Engineer: The target is a bacterial 6-carboxy-5,6,7,8-tetrahydropterin synthase, possibly one domain of it, and the binder is a nanobody.
Target sequence: MLVSREFLLASAHNLPSYRGKCEKIHGHTYKLRITVEGEINEEGLAFDFKKLKEIVEEKVIKILDHTYLNEIIPVPSCENIAIWVWERLKDSLPLVEVRVWESPDTFVTLRIGKEGGE
Starting nanobody: EVQLVESGGGLVQPGGSLRLSCAASGRSIKSFQVGWFRQAPGQEREFVALIWSIGNFTDYSDSAKGRFTISRDNAKNTVYLQMNSLKPEDTGVYFCAAVNYAEGDKWYWGQGTQVTVSS

Co-folded model of the target and the binder:
């Protein structure tokens, strides 16, 4: 059984410009969807939504929300955010899929097979 | 704890090529994202290339795209940077750096290898 939860991530603070390098550092709201797999237990639950929320908030949202992403991910494309999120969560959750929206209708989807990371 | 040692730097003519190596010890590099950064005299250290632990995904700076290729050999515990079509502005100290994002945000850095592109 697959269980998913969605999160919002506001990546932008306008960092102080220096020496006219005011490239438009644009605030971006990303949406993340984290999908895990679990077996339905005797209580009828495949995975605890509250536990999923807590782990993602602690390992992903606390790190990325309200930050300048370039300080954490050298090239912070939507694709690379998805890879970063996967790396942060892969040992804590039975992770199946990470999806990252950069706009309401534009997204990337990362799914890693059993040996896809090698 | 992982230790990184760069090699392969040197003096080369404009248009020439160099291959940098980053040999890791202490831990397997397989689980690390590994990148190359460079610092020219009087400049801040800048990103050059990154290879992710998953899927062999790679990223390059605008100045490196089309000229440089990052690769990894997990069996040799080594990451490479092939630098082609070198220009004087590529001159600097090249540092290898690694992070295991699954474990945290700490980057481990090598000591650097000098690359000089001069006629």
């Amino acid at each position: 059984m697959l269980v998913s939860r969605e999160f919002l991530l506001a990546s932008a603070h306008n960092l102080p410009s220096y020496r006219g390098k005011c490239e438009k550092i644009h605030g971006h709201t990303y949406k993340l969807r984290i999908t895990v797999e679990g077996e339905i237990n005797e209580e009828g639950l495949a995975f605890d939504f509250k536990k999923l929320k807590e782990i993602v908030e602690e390992k992903v949202i606390k790190i990325l929300d309200h930050t300048y992403l370039n300080e954490i991910i050298p090239v912070p494309s939507c694709e690379n955010i998805a890879i970063w999120v996967w790396e942060r969560l892969k040992d804590s959750l039975p992770l199946v899929e990470v999806r990252v929206w950069e706009s309401p209708d534009t997204f990337v989807t990362l799914r890693i097979g059993k040996e896809g990371g090698e | 704890e992982v230790q990184l040692v760069e090699s392969g730097g040197g003096l080369v003519q404009p248009g020439g090529s160099l291959r940098l190596s980053c040999a890791a010890s202490g831990r397997s590099i397989k689980s690390f994202q590994v990148g190359w950064f460079r610092q020219a005299p009087g400049q801040e250290r800048e990103f050059v290339a990154l290879i992710w632990s998953i899927g062999n995904f790679t990223d390059y700076s605008d100045s490196a795209k089309g000229r440089f290729t990052i690769s990894r050999d997990n069996a040799k515990n080594t990451v490479y940077l092939q630098m082609n079509s070198l220009k004087p502005e590529d001159t600097g100290v090249y540092f290898c750096a690694a992070v295991n994002y699954a474990e945290g945000d700490k980057w481990y850095w090598g000591q650097g290898t000098q690359v000089t592109v001069s006629s």
How does the starting design sit?

Analyst: Numbering runs straight along each chain, not by an antibody scheme. The poses are computed, and so are the effects on binding, which are predictions that may be wrong.

In the modelled pose, CDR2 supplies most of the contacts. The binder's Trp52 lies against the target's Ile73, Asn80, Ile83 and Trp84, while Ile54 and Phe57 cover greasy residues including Ile83. Ser53 hydrogen-bonds to the target's Glu87, and Asp59 to its Asn80. From CDR3, Tyr101 packs against the target's Trp84, its side chain bonds to the backbone of Ile72, and its own backbone bonds to Arg88. Framework Phe47 rests on the target's Pro74 and Val75, and CDR1 adds Gln33 against Glu87.

Engineer: The first trial is D105K, in CDR3. What happens when that acid becomes a base?

Analyst: D105K is predicted to strongly destabilize the complex, so the starting design remains the parent. Asp105 has no lasting contact with the target, and with Lys105 the model finds no pose it trusts. A likely reason is charge: the target's Arg88 is nearby, and a second positive group there would be repelled.

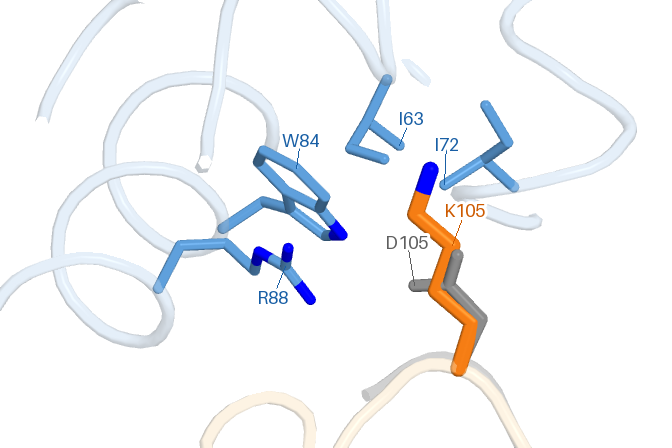
Close-up of D105K laid onto the earlier design's pose, with the old side chain gray, the new one orange and the target's Ile63, Ile72, Trp84 and Arg88 blue. Only one of the repeated predictions is pictured each time, with dashes for its possible hydrogen bonds; the text counts only contacts that most of the models share.

Engineer: Next is K30S, in CDR1. Does trading a long charged side chain for a short polar one matter?

Analyst: Hardly: K30S is predicted to leave the stability of the complex about where it was, and the parent is kept. Neither Lys30 nor Ser30 holds a steady contact with the target, so the position probably sits too far out to have much say.

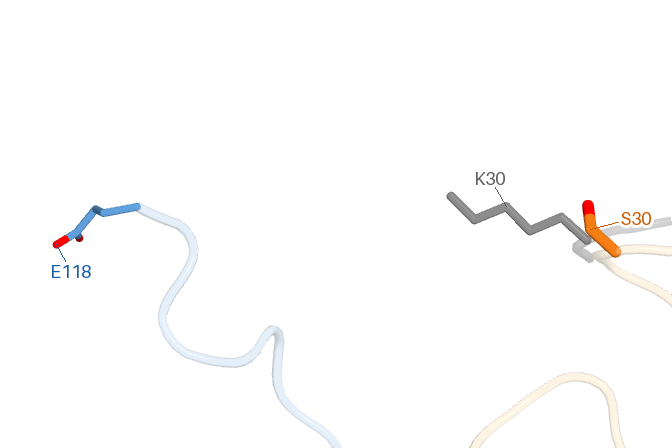
Close-up of K30S, with the target's Glu118.

Engineer: The third trial is Y101L, back in CDR3. Can leucine stand in for that tyrosine?

Analyst: It can, with no real change in predicted stability, so the parent stays. Leu101 gives up the side-chain bond to the backbone of the target's Ile72 but still packs on Trp84, now touches Glu87 too, and keeps its backbone bond to Arg88. Next door, the binder's Ala102 gains a backbone pairing with Glu87 and contact with Asp91, and Gly104 a backbone bond to Arg88. The losses and gains may roughly cancel.

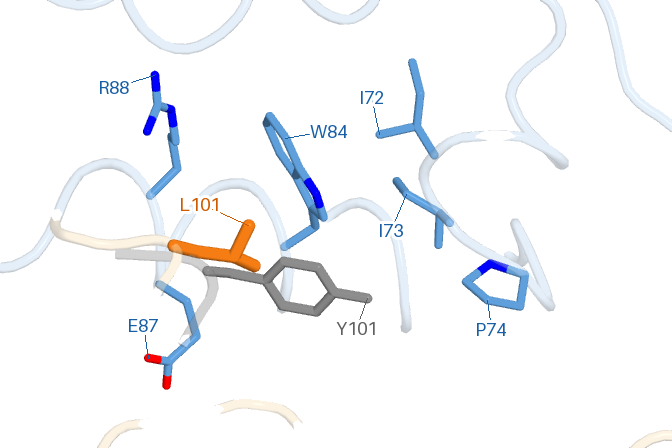
Close-up of Y101L, with the target's Ile72, Ile73, Pro74, Trp84, Glu87 and Arg88.

Engineer: Then S53G, in CDR2. What does removing the serine's side chain do?

Analyst: S53G is predicted to destabilize the complex by a wide margin, and the parent is unchanged. Ser53 bonds to the target's Glu87; glycine has no side chain to offer that acid, and no trustworthy pose comes back. The missing polar group may be part of the cause.

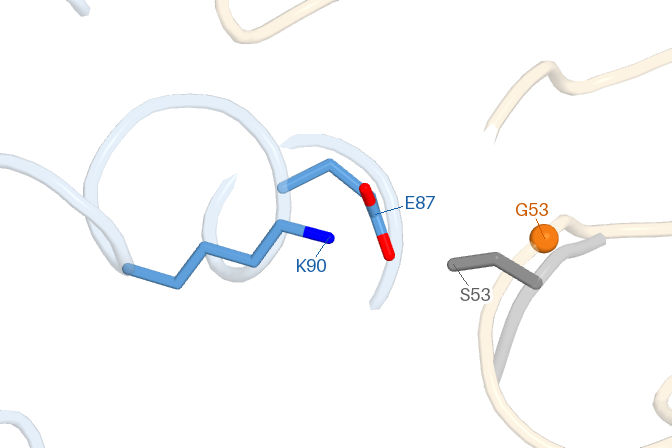
Close-up of S53G, with the target's Glu87 and Lys90.

Engineer: The fifth trial, F57K, also falls in CDR2. It puts a charged lysine where a phenylalanine covers Ile83 and Leu110. How does that fare?

Analyst: F57K is predicted to stabilize the complex, and it is carried forward as the new parent. Phe57's greasy contacts give way to a hydrogen bond from Lys57 to the target's Asn80. Elsewhere, the binder's Asp62 reaches the target's Pro16 and Ser17, while Ser53 loses its bond to Glu87 and Ile54 its contact with Ile112. The gain probably comes from lysine offering a polar group to a polar neighbor. It also shows that the Ser53 bond is not indispensable in every pose.

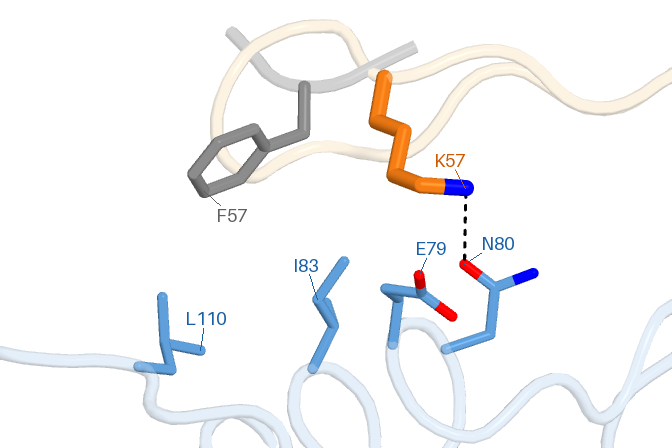
Close-up of F57K, with the target's Glu79, Asn80, Ile83 and Leu110.

Engineer: On that parent comes W52F, in the middle of CDR2. Is one aromatic as good as another?

Analyst: Not here: W52F is predicted to destabilize the complex severely, and the Lys57 design stays the parent. Trp52 spreads over the target's Ile73, Asn80, Ile83 and Trp84. With Phe52 the model no longer settles on a reliable pose, perhaps because the smaller ring cannot cover the same area.

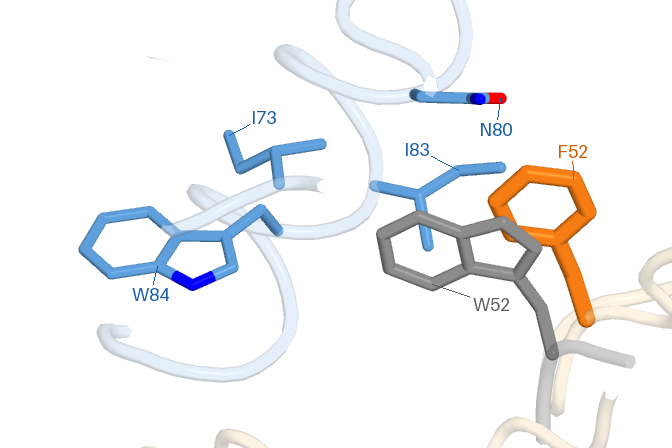
Close-up of W52F, with the target's Ile73, Asn80, Ile83 and Trp84.

Engineer: The seventh trial repeats Y101L, now with Lys57 in place. Is the answer the same?

Analyst: No, this time Y101L is predicted to stabilize the complex, and it joins Lys57 in the parent. Leu101 makes the same exchange as before, losing the bond to Ile72's backbone and touching both Trp84 and Glu87 on the target. Ala102 again pairs with Glu87 and meets Asp91. What differs is that Ser53 regains its bond to Glu87, while the binder's Trp107 leaves Pro74. The changed background evidently matters, but the contacts do not fully explain why.

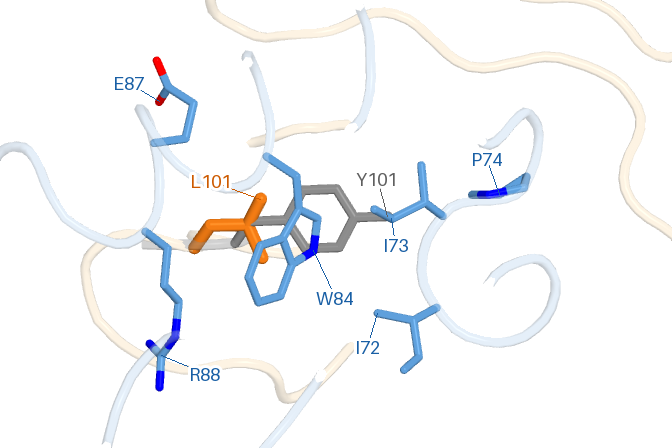
Close-up of Y101L on the Lys57 parent, with the target's Ile72, Ile73, Pro74, Trp84, Glu87 and Arg88.

Engineer: G104N comes next, in CDR3. Does a modest polar side chain help there?

Analyst: G104N is predicted to make no clear difference, so Gly104 stays in the parent. The glycine only grazes the target's Arg88, whereas Asn104 forms a backbone hydrogen bond to it. That extra bond brings no visible benefit, and the contacts do not say why.

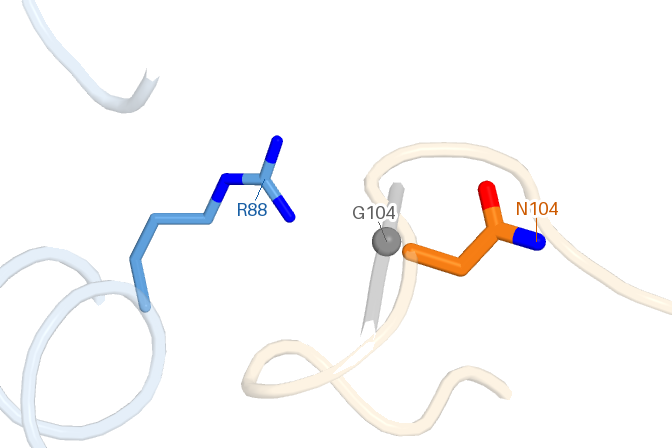
Close-up of G104N, with the target's Arg88.

Engineer: The ninth trial returns to position 105 with D105I. What does a greasy residue do in place of the acid?

Analyst: D105I is predicted to stabilize the complex, and the parent now carries Ile105 along with Lys57 and Leu101. In this parent Asp105 already rests on the target's Ile63; Ile105 keeps that contact and adds one with Arg88. Isoleucine likely suits a greasy neighbor better than a charged aspartate does, and unlike lysine it brings no positive charge near Arg88.

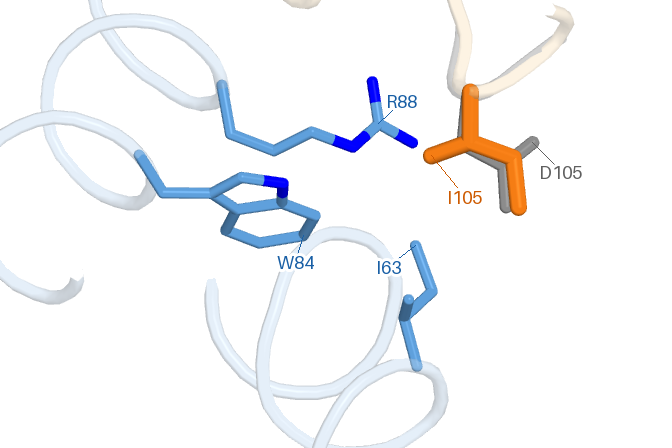
Close-up of D105I, with the target's Ile63, Trp84 and Arg88.

Engineer: Now G55F, in CDR2. Does a large aromatic find something to hold?

Analyst: It finds contacts, yet G55F is predicted to leave stability essentially level, and the parent stands. Gly55 only brushes the target's Gly116-Glu118 tail at Glu118, while Phe55 covers Ile83, Leu110 and Ile112. Meanwhile the binder's Ile54 lets go of Leu110 and touches Glu87 instead. The new packing may partly replace the old rather than add to it.

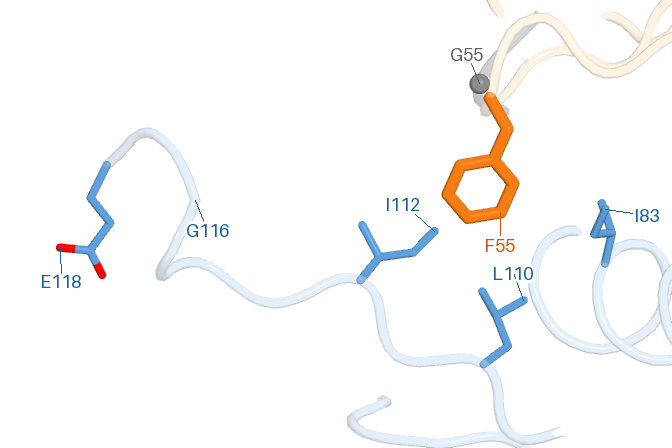
Close-up of G55F, with the target's Ile83, Leu110, Ile112, Gly116 and Glu118.

Engineer: The eleventh trial is G104Y. Asparagine fits at this position; does tyrosine?

Analyst: G104Y is predicted to destabilize the complex heavily, leaving the parent as it is. Gly104 sits lightly by the target's Arg88, and with Tyr104 no dependable pose emerges. Size is the likely problem, since the smaller asparagine is tolerated.

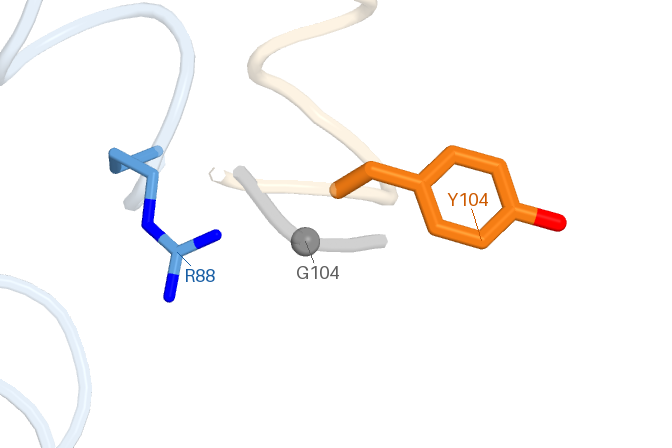
Close-up of G104Y, with the target's Arg88.

Engineer: What about A102M, beside Leu101 in CDR3?

Analyst: A102M is predicted to destabilize the complex, plainly though not drastically, and Ala102 is retained. The alanine pairs backbone to backbone with the target's Glu87 and packs on Asp91. Met102 holds Asp91 and reaches Lys90, but the pairing is gone. Ile105 gains Trp84 while Ile54 loses Leu110. The bulkier side chain may cost more in lost pairing than its added contact returns.

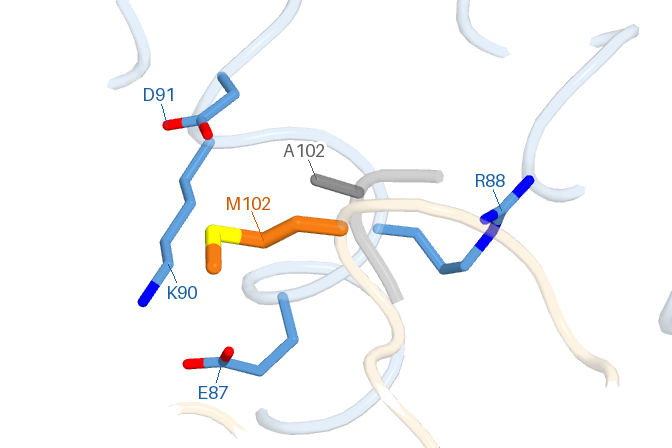
Close-up of A102M, with the target's Glu87, Arg88, Lys90 and Asp91.

Engineer: The thirteenth trial is D59Y, at the far end of CDR2. Can tyrosine replace this acid?

Analyst: D59Y is predicted to be strongly destabilizing, so the parent keeps Asp59. That aspartate bonds to the target's Asn80 and packs on Val75. Tyr59 yields no pose worth trusting, perhaps because so large a ring does not fit where the compact acid does.

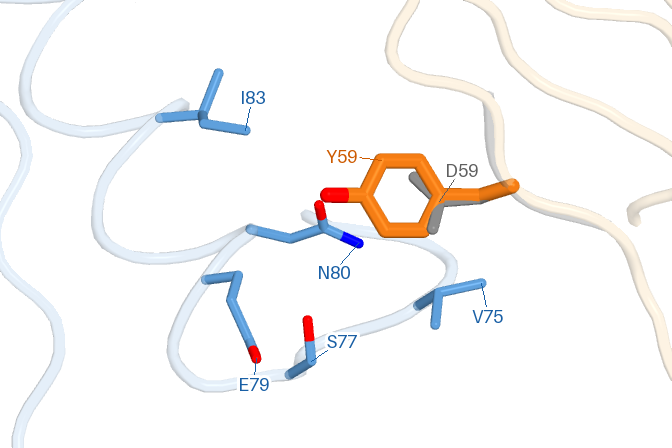
Close-up of D59Y laid onto the earlier design's pose, with the target's Val75, Ser77, Glu79, Asn80 and Ile83.

Engineer: And G55Y, a second aromatic at position 55?

Analyst: G55Y is predicted to be neutral, and the parent does not change. Tyr55 packs on the target's Leu110, and the binder's Trp52 gains a hydrogen bond to Asn80, but Ile54 gives up Leu110. As with phenylalanine, one residue may simply be taking over another's contact.

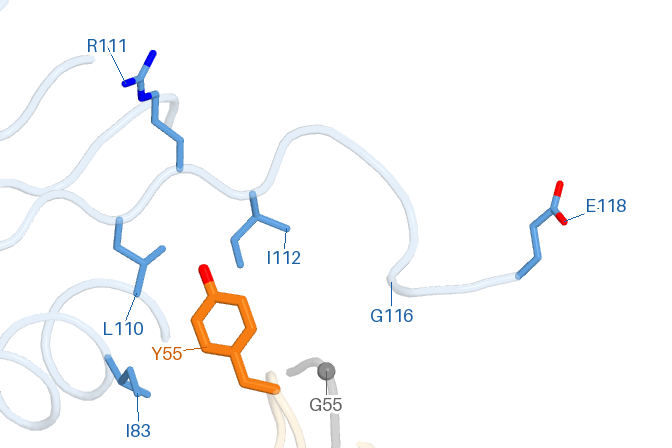
Close-up of G55Y, with the target's Ile83, Leu110, Arg111, Ile112, Gly116 and Glu118.

Engineer: The fifteenth trial, K57A, trims the lysine brought in earlier. How much rests on that side chain?

Analyst: A great deal, it seems: K57A is predicted to destabilize the complex strongly, and Lys57 remains in the parent. Lys57 bonds to the target's Asn80 and lies along Ile83. Alanine is too short and nonpolar to do the same job, which may be why no confident pose survives.

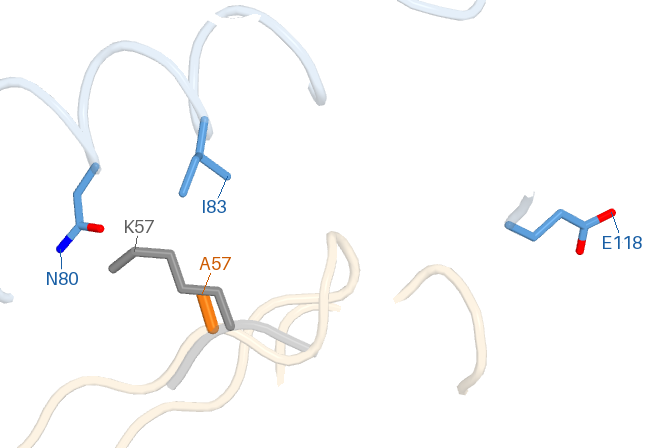
Close-up of K57A, with the target's Asn80, Ile83 and Glu118.

Engineer: Then L101N, at a position that has already held tyrosine and leucine. Does a polar side chain work?

Analyst: L101N is predicted to destabilize the complex by a large margin, so Leu101 stays. On paper Asn101 looks well connected: it packs on the target's Trp84 and Glu87, hydrogen-bonds to both, and keeps the backbone bond to Arg88. Around it, though, Ala102 leaves Asp91, Ile105 leaves Arg88, and Ile54 swaps Leu110 for Glu87. Placing a polar group against Trp84 may be costly, but the contacts only partly account for so large a drop.

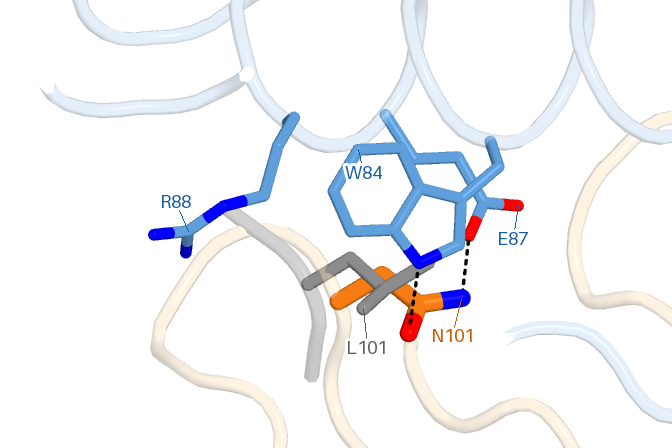
Close-up of L101N, with the target's Trp84, Glu87 and Arg88.

Engineer: Which design comes out on top?

Analyst: The parent carrying F57K, Y101L and D105I is the overall best. It is predicted to be far more stable in complex than the starting design, though its modelled interface earns only moderate confidence.
Best design: EVQLVESGGGLVQPGGSLRLSCAASGRSIKSFQVGWFRQAPGQEREFVALIWSIGNKTDYSDSAKGRFTISRDNAKNTVYLQMNSLKPEDTGVYFCAAVNLAEGIKWYWGQGTQVTVSS

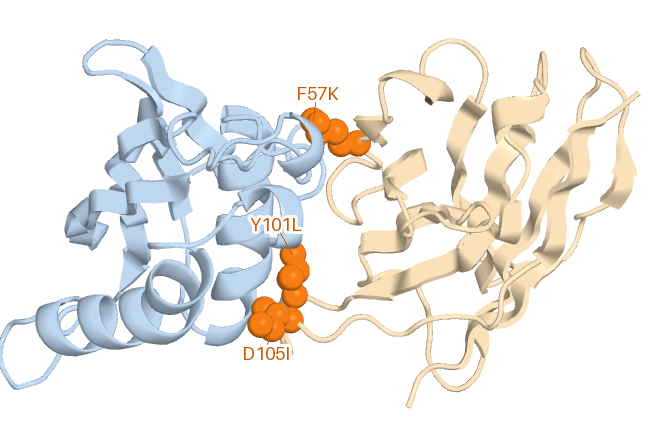
The whole final complex, with the target pale blue, the binder pale orange and the side chains that differ from the start shown as orange spheres.

Engineer: What does this target want from a binder?

Analyst: The predictions favor a broad aromatic at the center of CDR2: Trp52 covers the target's Ile73, Ile83 and Trp84, and phenylalanine falls short. Around it they favor small or compact polar residues, with Ser53 facing Glu87 and Asp59 facing Asn80. Glycine at 53 and tyrosine at 59 both fare badly. Position 57 calls for a side chain that is long and can hydrogen-bond, so lysine is preferred to phenylalanine, and alanine is to be avoided.

In CDR3, position 101 favors a greasy leucine against Trp84, although its advantage over tyrosine appears only once Lys57 is present; asparagine is a poor choice. Position 105 favors isoleucine near Ile63 and Arg88, and disfavors lysine. Position 102 should stay small to preserve the backbone pairing with Glu87, and position 104 accepts glycine or asparagine but not tyrosine.

Positions 30 and 55 look permissive, with little to gain from the changes tried. Phe47 and Ile54 also touch the target, but neither was varied, so their importance remains open. The broader lesson is that extra contacts alone are a weak guide: a new side chain also has to leave its neighbors' contacts intact.